# Side-chain replacements in a minibinder against a UVR domain-containing protein

The target is a bacterial UVR domain-containing protein.

Target sequence: MIQGVERTLLSIDQQKLKVDQSETYQTIKSFLAQAKEAVTNKDFQQAKNLAQKAHVLSDELSSVVR

Starting binder sequence: MSVASVRLIAQNMLYQADGIISFEKAQRMVEFISEAASSAERINRKSLREIRDKAIEEYGDTEKEREAIRQVFAKIIERAN

Folding the sequences together gives this model.
Amino acid sequence: MIQGVERTLLSIDQQKLKVDQSETYQTIKSFLAQAKEAVTNKDFQQAKNLAQKAHVLSDELSSVVR
Amino acid sequence: MSVASVRLIAQNMLYQADGIISFEKAQRMVEFISEAASSAERINRKSLREIRDKAIEEYGDTEKEREAIRQVFAKIIERAN
């Protein structure tokens, strides 16, 4: 899930993002960073929760970016 | 302003409200807001305030939740200009 979200973010051209879309892009990155940290801490439920949030947001962002 | 923009802003802010609003409840709130925006004849300051008030009535069980909803709509209204 984390790697899939990272691939989605790499496909998004940050220079084309409106202000609110750019803010969402940064939020997704923050959720991914927190999910990775939670994995390191063996808090796998929190890691899953954060990764799911990142996934839902990344799907939404990619659907509105053209 | 499009329905998609309203939805994205709401998702971005409500999904960051850990400890105040569960992820499951935040998802329901986003769907409620998105449907209300889709049903509006136009998305403007007046219709957004009406949707805000409905969302607070339906989902604002605590003062922290009500304030979170207010902040979402303050941002949306700011971007609608």

All structures and binding outcomes here are computational predictions, and none has been measured.

## Helix 1 near the target's Glu60

The first step, L8K, replaces Leu8 in binder helix 1, which rests against the target's Gln21, Thr24, Glu60 and Leu61. The predicted effect on binding, judged against the starting sequence, is a large reduction. No reliable bound arrangement emerges, so the lysine's contacts are unknown. A charge is probably costly where leucine covers nonpolar surface. The starting design remains the parent sequence.

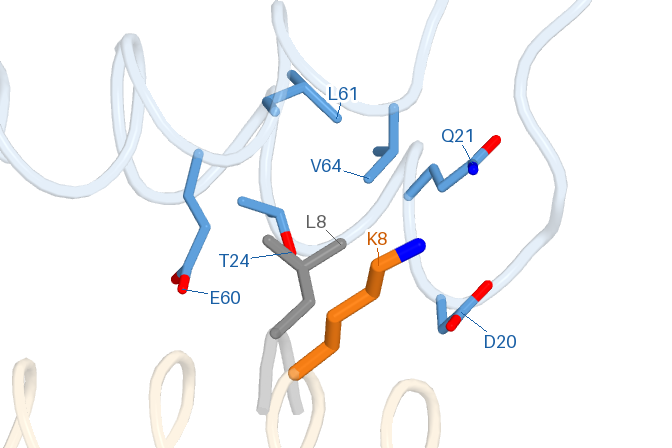
L8K, with the old side chain in gray, the new one in orange, and target residues Asp20, Gln21, Thr24, Glu60, Leu61 and Val64 in blue. Dashes in these pictures mark polar contacts in a single prediction; the description keeps to bonds found in a majority of the models.

One helical turn along, Q11R replaces a glutamine that touches the target's Leu57 and Glu60. When it is modeled, the complex is stabilized. Arg11 keeps both contacts, reaches target Val56 and forms a salt bridge with Glu60. Arginine likely suits the site because its long stem can lie on hydrophobic residues while its positive tip meets the carboxylate. Q11R enters the parent sequence.

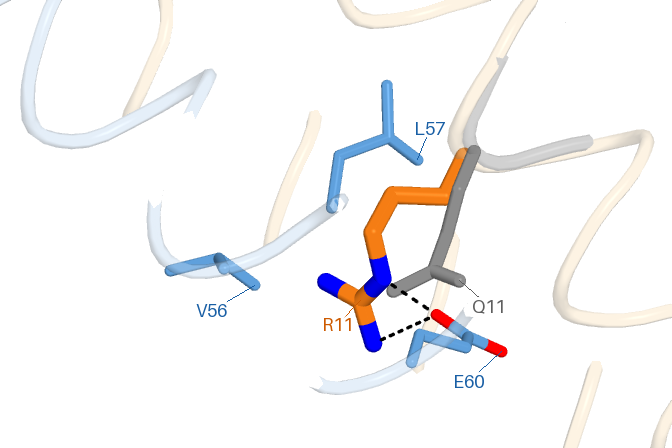
Q11R beside target residues Val56, Leu57 and Glu60.

R7H changes the binder's Arg7, which also lies against target Glu60 and forms a salt bridge with it. The predicted verdict on binding: much worsened. His7 still touches Glu60, but a hydrogen bond takes the place of the salt bridge, and binder Leu8 loses its contact with target Gln21 and its backbone hydrogen bond to Glu60. Shorter and mostly uncharged, histidine seems a poor partner for this acid. Arg7 stays.

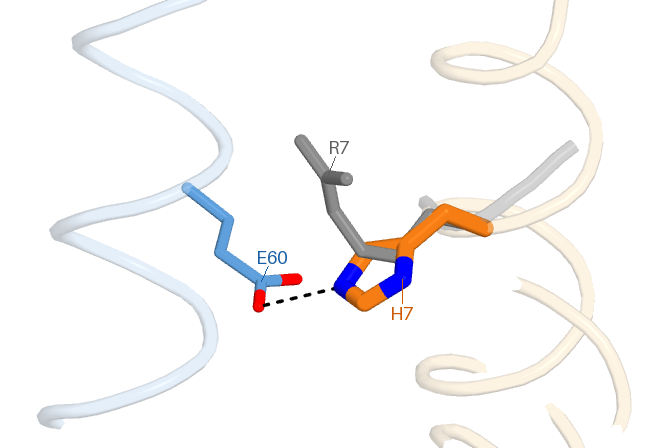
R7H with the target's Glu60.

## Helix 1 along the target's Asp20 to Thr27

N12T replaces the binder's Asn12, which contacts target Thr24 and Thr27 and hydrogen bonds to the latter. Judged against the parent sequence, the variant's predicted hold on the target is firmer. Thr12 touches the same threonines but hydrogen bonds to Thr24, while binder Gln16 loses its hydrogen bond to Thr27. The gain may come from the relocated bond or from offering more nonpolar surface than asparagine does. N12T is carried forward.

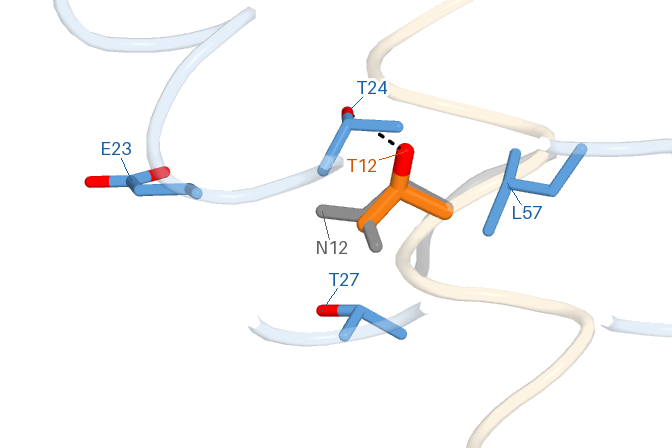
N12T among target residues Glu23, Thr24, Thr27 and Leu57.

T12R then exchanges that threonine, seated against target Thr24 and Thr27, for arginine. With it, the binder is predicted to grip the target about the same. Arg12 forms salt bridges with target Asp20 and Glu23 and reaches Leu57, but the hydrogen bond to Thr24 goes, as does the bridge from binder Lys75 to Glu23. The site evidently has room for a long side chain, and the gains and losses may cancel. The parent sequence keeps Thr12.

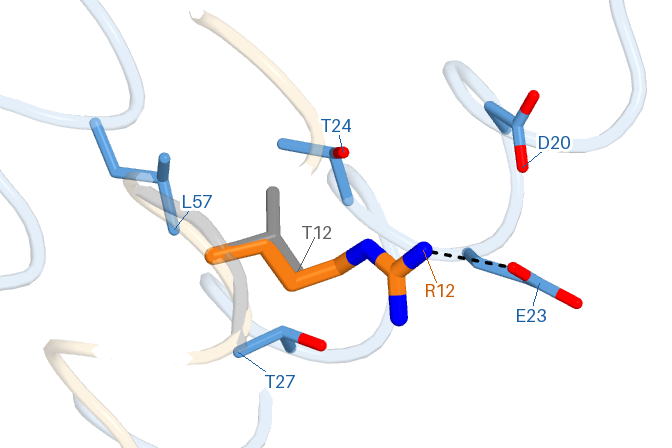
T12R with target residues Asp20, Glu23, Thr24, Thr27 and Leu57.

I9Y alters the binder's Ile9, which leans on target Asp20. The modeled interface after this replacement is plausibly less stable. Tyr9 retains Asp20 and adds a hydrogen bond to target Glu23, but binder Leu8 no longer packs against target Gln21, nor binder Arg11 against Glu60. The bulky ring may disturb the seating of the helix by more than a new hydrogen bond repays. Ile9 is retained.

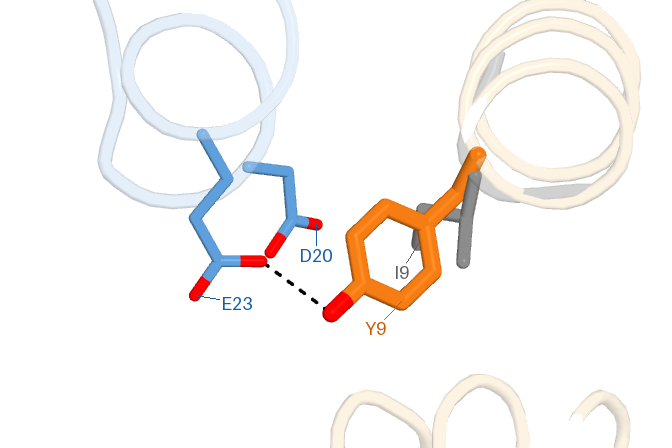
I9Y next to the target's Asp20 and Glu23.

## The helix 1 face and the helices around it

Y15D replaces Tyr15, farther along binder helix 1, which contacts target Phe31, Lys53 and Val56 and has a backbone hydrogen bond to Lys53. Its computed effect on binding, relative to the parent sequence, is a large reduction. Asp15 keeps Phe31 and the backbone bond, but loses the packing against Lys53 and Val56 and makes no salt bridge with the lysine. A carboxylate is probably unwelcome on this largely hydrophobic patch. The replacement is dropped.

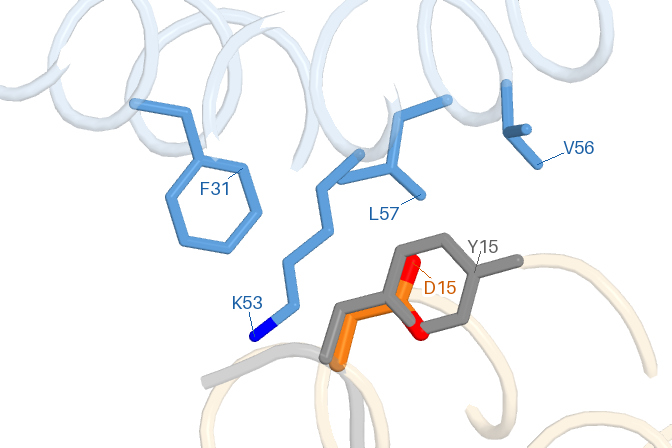
Y15D with target residues Phe31, Lys53, Val56 and Leu57.

R28S falls in binder helix 2, where Arg28 has no lasting contact with the target. When it is modeled, the complex is essentially unaffected. Ser28 makes no lasting contact either, which probably explains why the lost length and charge matter little. The parent sequence is unchanged.

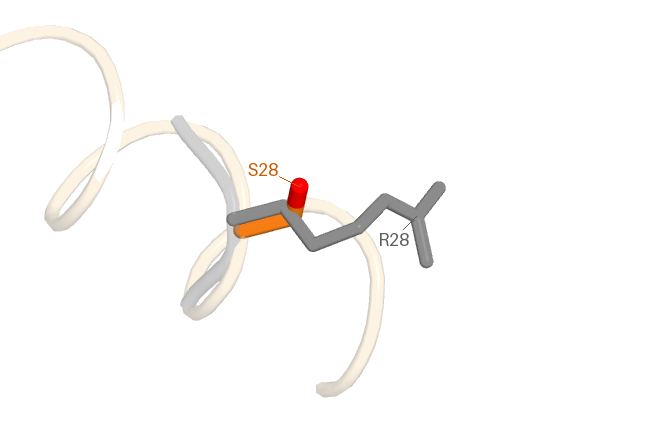
R28S, with no target residue near enough to draw.

L8S returns to the binder's Leu8, which sits among target Gln21, Thr24, Glu60 and Leu61 and now has a backbone hydrogen bond to Glu60. The computed binding verdict: sharply worsened. Ser8 only grazes Thr24 and Glu60, and binder Arg7 stops packing against Glu60. Serine brings no charge, so the loss of leucine's hydrophobic bulk appears to be damaging in itself. Leu8 stays.

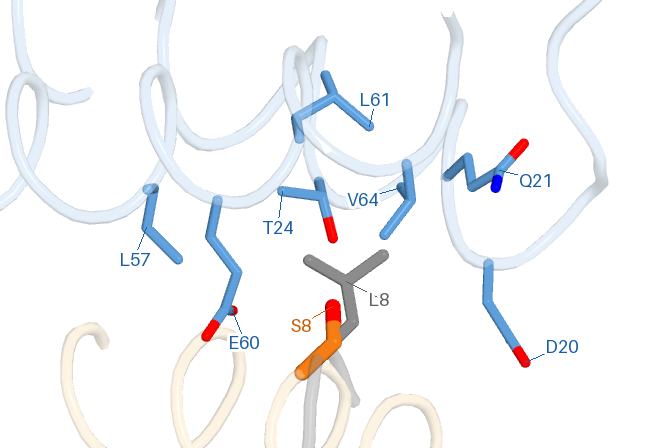
L8S amid target residues including Gln21, Thr24, Glu60 and Leu61.

Y15R puts arginine in place of the binder tyrosine that lies on target Phe31, Lys53 and Val56. Against the parent sequence, this variant's expected hold is far looser. The binder cannot be placed on the target with confidence, so there are no contacts to interpret. With both aspartate and arginine faring badly, the site seems to reject charge of either sign, and target Lys53 may also repel arginine. Y15R is set aside.

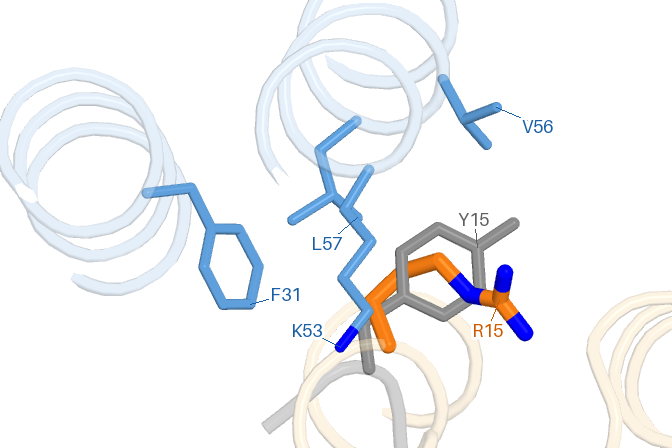
Y15R near the target's Phe31, Lys53, Val56 and Leu57.

I9M swaps the binder's branched Ile9, in contact with target Asp20, for flexible methionine. In the prediction, this binder grips the target about as well as before. Met9 touches the same aspartate, although binder Arg79 loses its packing and salt bridge there and binder Arg11 stops packing against target Glu60. Methionine seems an adequate substitute that adds nothing, and Ile9 remains.

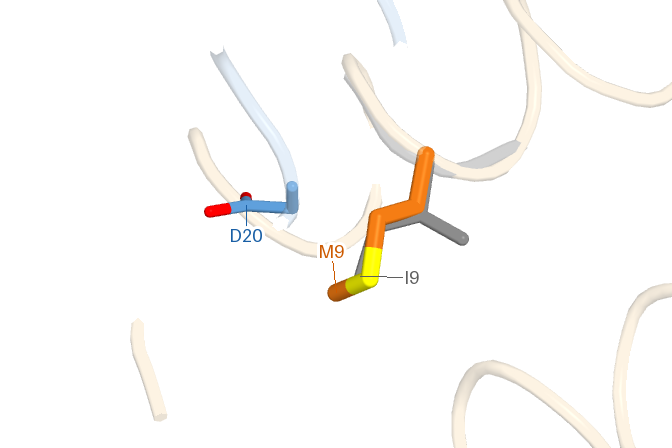
I9M beside the target's Asp20.

Y15N gives the binder a small neutral amide where Tyr15 meets target Phe31, Lys53 and Val56. The modeled interface is plausibly as stable as before. Asn15 keeps only the backbone hydrogen bond to Lys53, and among other shifts binder Phe23 picks up target Val56, which may partly compensate. The tyrosine ring thus looks dispensable, and the contrast with similarly sized aspartate points to charge as the earlier problem. The parent sequence does not change.

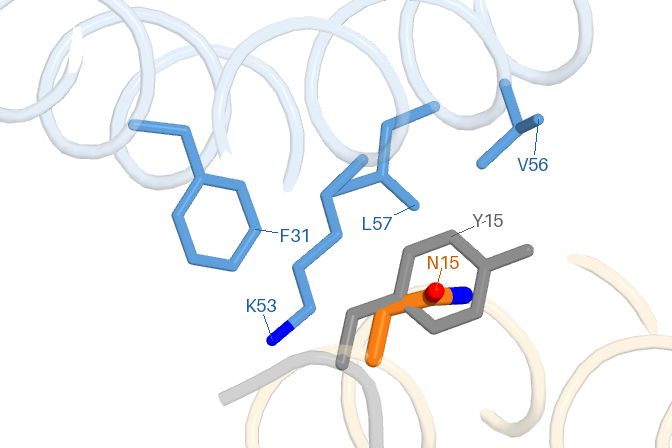
Y15N with target residues Phe31, Lys53, Val56 and Leu57.

E78S replaces Glu78 in binder helix 4, a residue without a consistent partner on the target. The predicted effect on binding is neutral. Ser78 finds no partner either, so the position appears to contribute little, even though the neighboring Arg79 reaches the target. Glu78 is kept.

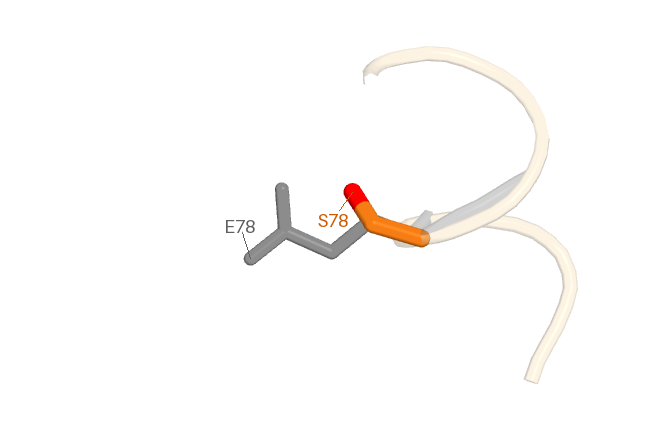
E78S, with no target residue within drawing distance.

L8E introduces an acid where binder Leu8 nestles against target Gln21, Thr24, Glu60 and Leu61. When it is modeled, the complex is strongly destabilized. No trustworthy binding geometry results. The likely costs are stripping water from a carboxylate and placing it beside the like charge of target Glu60. The replacement is not adopted.

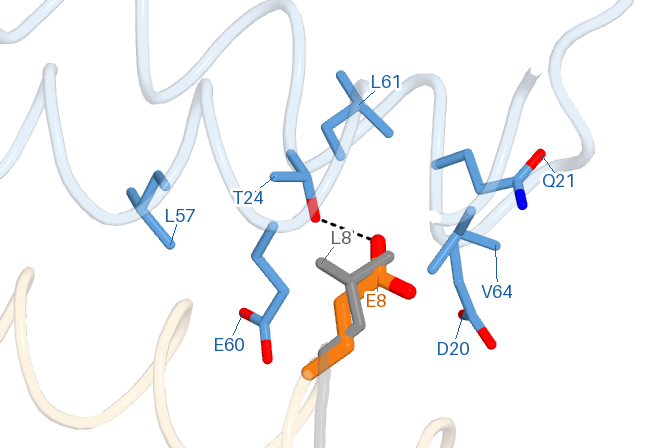
L8E surrounded by target residues including Gln21, Thr24, Glu60 and Leu61.

Y15L substitutes an aliphatic side chain for binder Tyr15, whose target neighbors are Phe31, Lys53 and Val56. The predicted verdict on binding: improved. Leu15 gives up Val56 but retains Phe31, Lys53 and the backbone hydrogen bond, and binder Thr12 now reaches target Leu57. Leucine may supply the nonpolar contact that asparagine lacks while letting the helix settle better than tyrosine does. Y15L joins Q11R and N12T in the parent sequence.

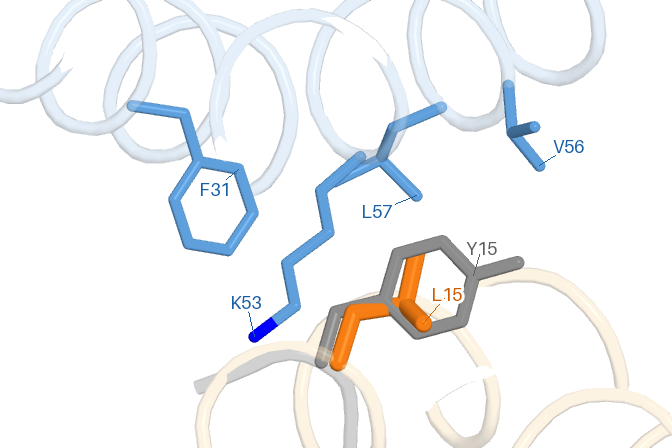
Y15L against target residues Phe31, Lys53, Val56 and Leu57.

K64E reverses a charge in binder helix 4, where Lys64 does not steadily touch the target. Judged against the parent sequence, the variant's computed hold is neither firmer nor looser. Glu64 also stays clear of the target, presumably why its charge matters little. The contact between binder Thr12 and target Leu57 disappears without evident cost, so that contact alone is unlikely to explain the gain from Y15L. Lys64 stays.

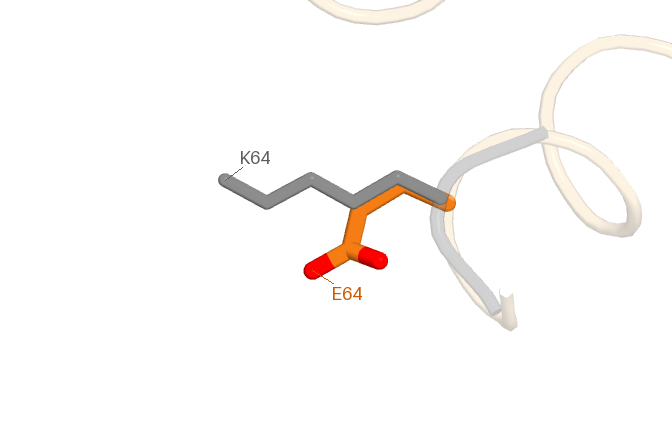
K64E, with no target residue close enough to show.

The next step applies L8E to the parent sequence carrying Leu15, in which binder Leu8 still contacts target Gln21, Thr24, Glu60 and Leu61. With it, the binder is predicted to grip the target far worse. This time the contacts can be read: Glu8 touches Gln21, Thr24 and Glu60 and hydrogen bonds to Thr24, but loses Leu61. The hydrogen bond apparently cannot pay for the lost hydrophobic contact and the pairing of like charges. Leu8 is retained.

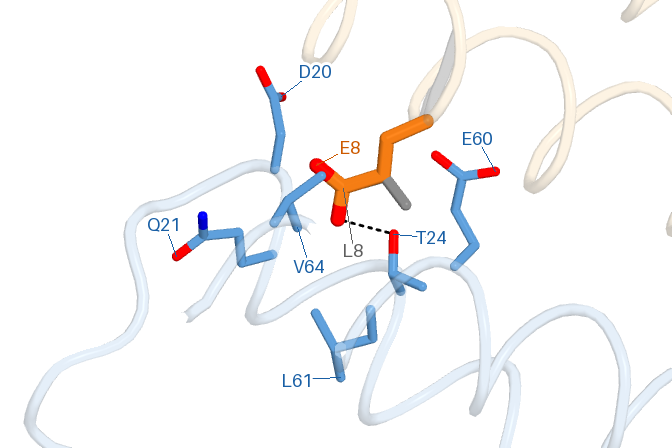
L8E with target residues Asp20, Gln21, Thr24, Glu60, Leu61 and Val64.

I9M also recurs in this parent sequence, where binder Ile9 still rests on target Asp20. The predicted interface is plausibly about as stable as before. Met9 again keeps that contact, while binder Lys75 loses its salt bridge to target Glu23. Similar outcomes in both backgrounds suggest that either nonaromatic, hydrophobic side chain serves here. The replacement is not carried forward.

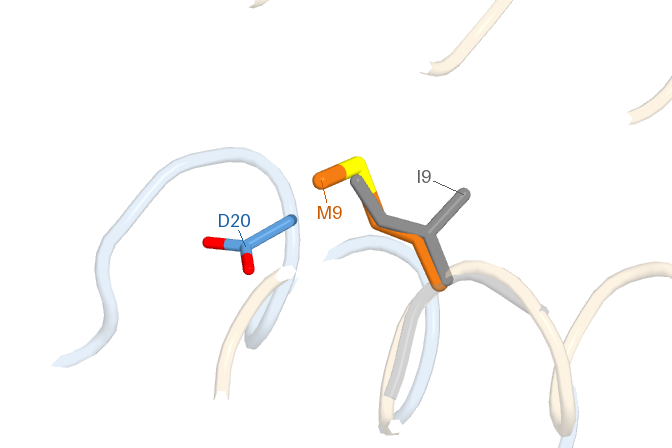
I9M with target residue Asp20.

## Helix 2 near the target's Gln52 and Lys53

F23L replaces Phe23 in binder helix 2, which lies across target Gln52, Lys53 and Val56. The expected effect on binding, judged against the parent sequence, is a reduction. Leu23 keeps Gln52 and Lys53 but no longer reaches Val56. Binder Leu8 also loses target Leu61, and binder Thr12 loses target Leu57. The broader phenyl ring probably covers this surface better and may help seat helix 1. Phe23 stays.

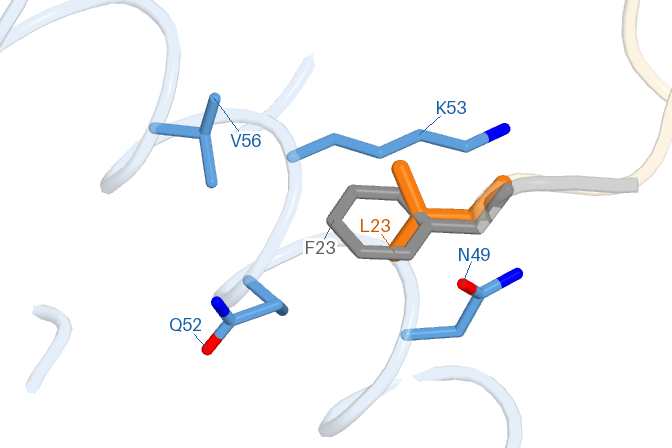
F23L beside target residues Asn49, Gln52, Lys53 and Val56.

## The whole interface

The best design carries Q11R+N12T+Y15L. It is predicted to bind far better than the starting design, and its interface is modeled with confidence.

Final binder sequence: MSVASVRLIARTMLLQADGIISFEKAQRMVEFISEAASSAERINRKSLREIRDKAIEEYGDTEKEREAIRQVFAKIIERAN

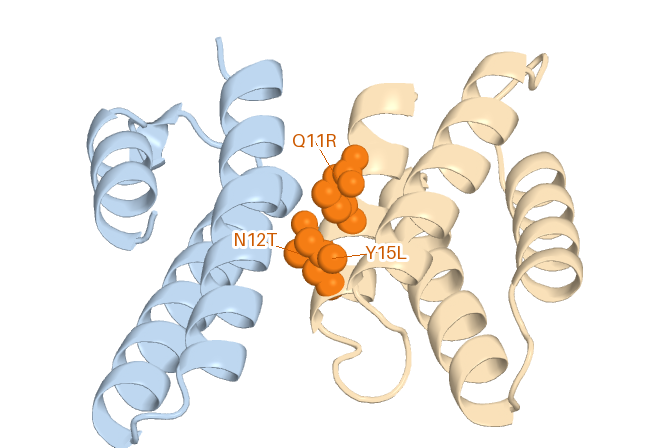
The final complex, with the target in pale blue, the binder in pale orange and the side chains of Q11R+N12T+Y15L as orange spheres.

The predictions favor a binder whose helix 1 combines hydrophobic packing with positive charge directed at the target's Glu60. Leucine is preferred at binder position 8, against target Gln21, Thr24, Glu60 and Leu61. Arginine is preferred at positions 7 and 11, both bridging to Glu60, with Arg11 also covering target Val56 and Leu57. At binder position 12, threonine does better than asparagine, and arginine does about as well as threonine. Position 15, facing target Phe31 and Lys53, calls for an uncharged side chain, with leucine the best of those tried. Position 9 accepts isoleucine or methionine, and position 23 favors phenylalanine.

Around this core, binder Asp18 pairs with target Lys53, and binder Lys75 and Arg79 meet the target's acidic Asp20 and Glu23 patch, although no step tests these binder residues directly. The replacements at binder positions 28, 64 and 78, which lack steady target contacts, make little predicted difference.

The predictions argue most strongly against a charged or small polar residue at binder position 8, a charge of either sign at 15, and histidine at 7, and less strongly against tyrosine at 9 and leucine at 23. They do not reliably reward an added hydrogen bond or salt bridge when existing contacts are lost in exchange.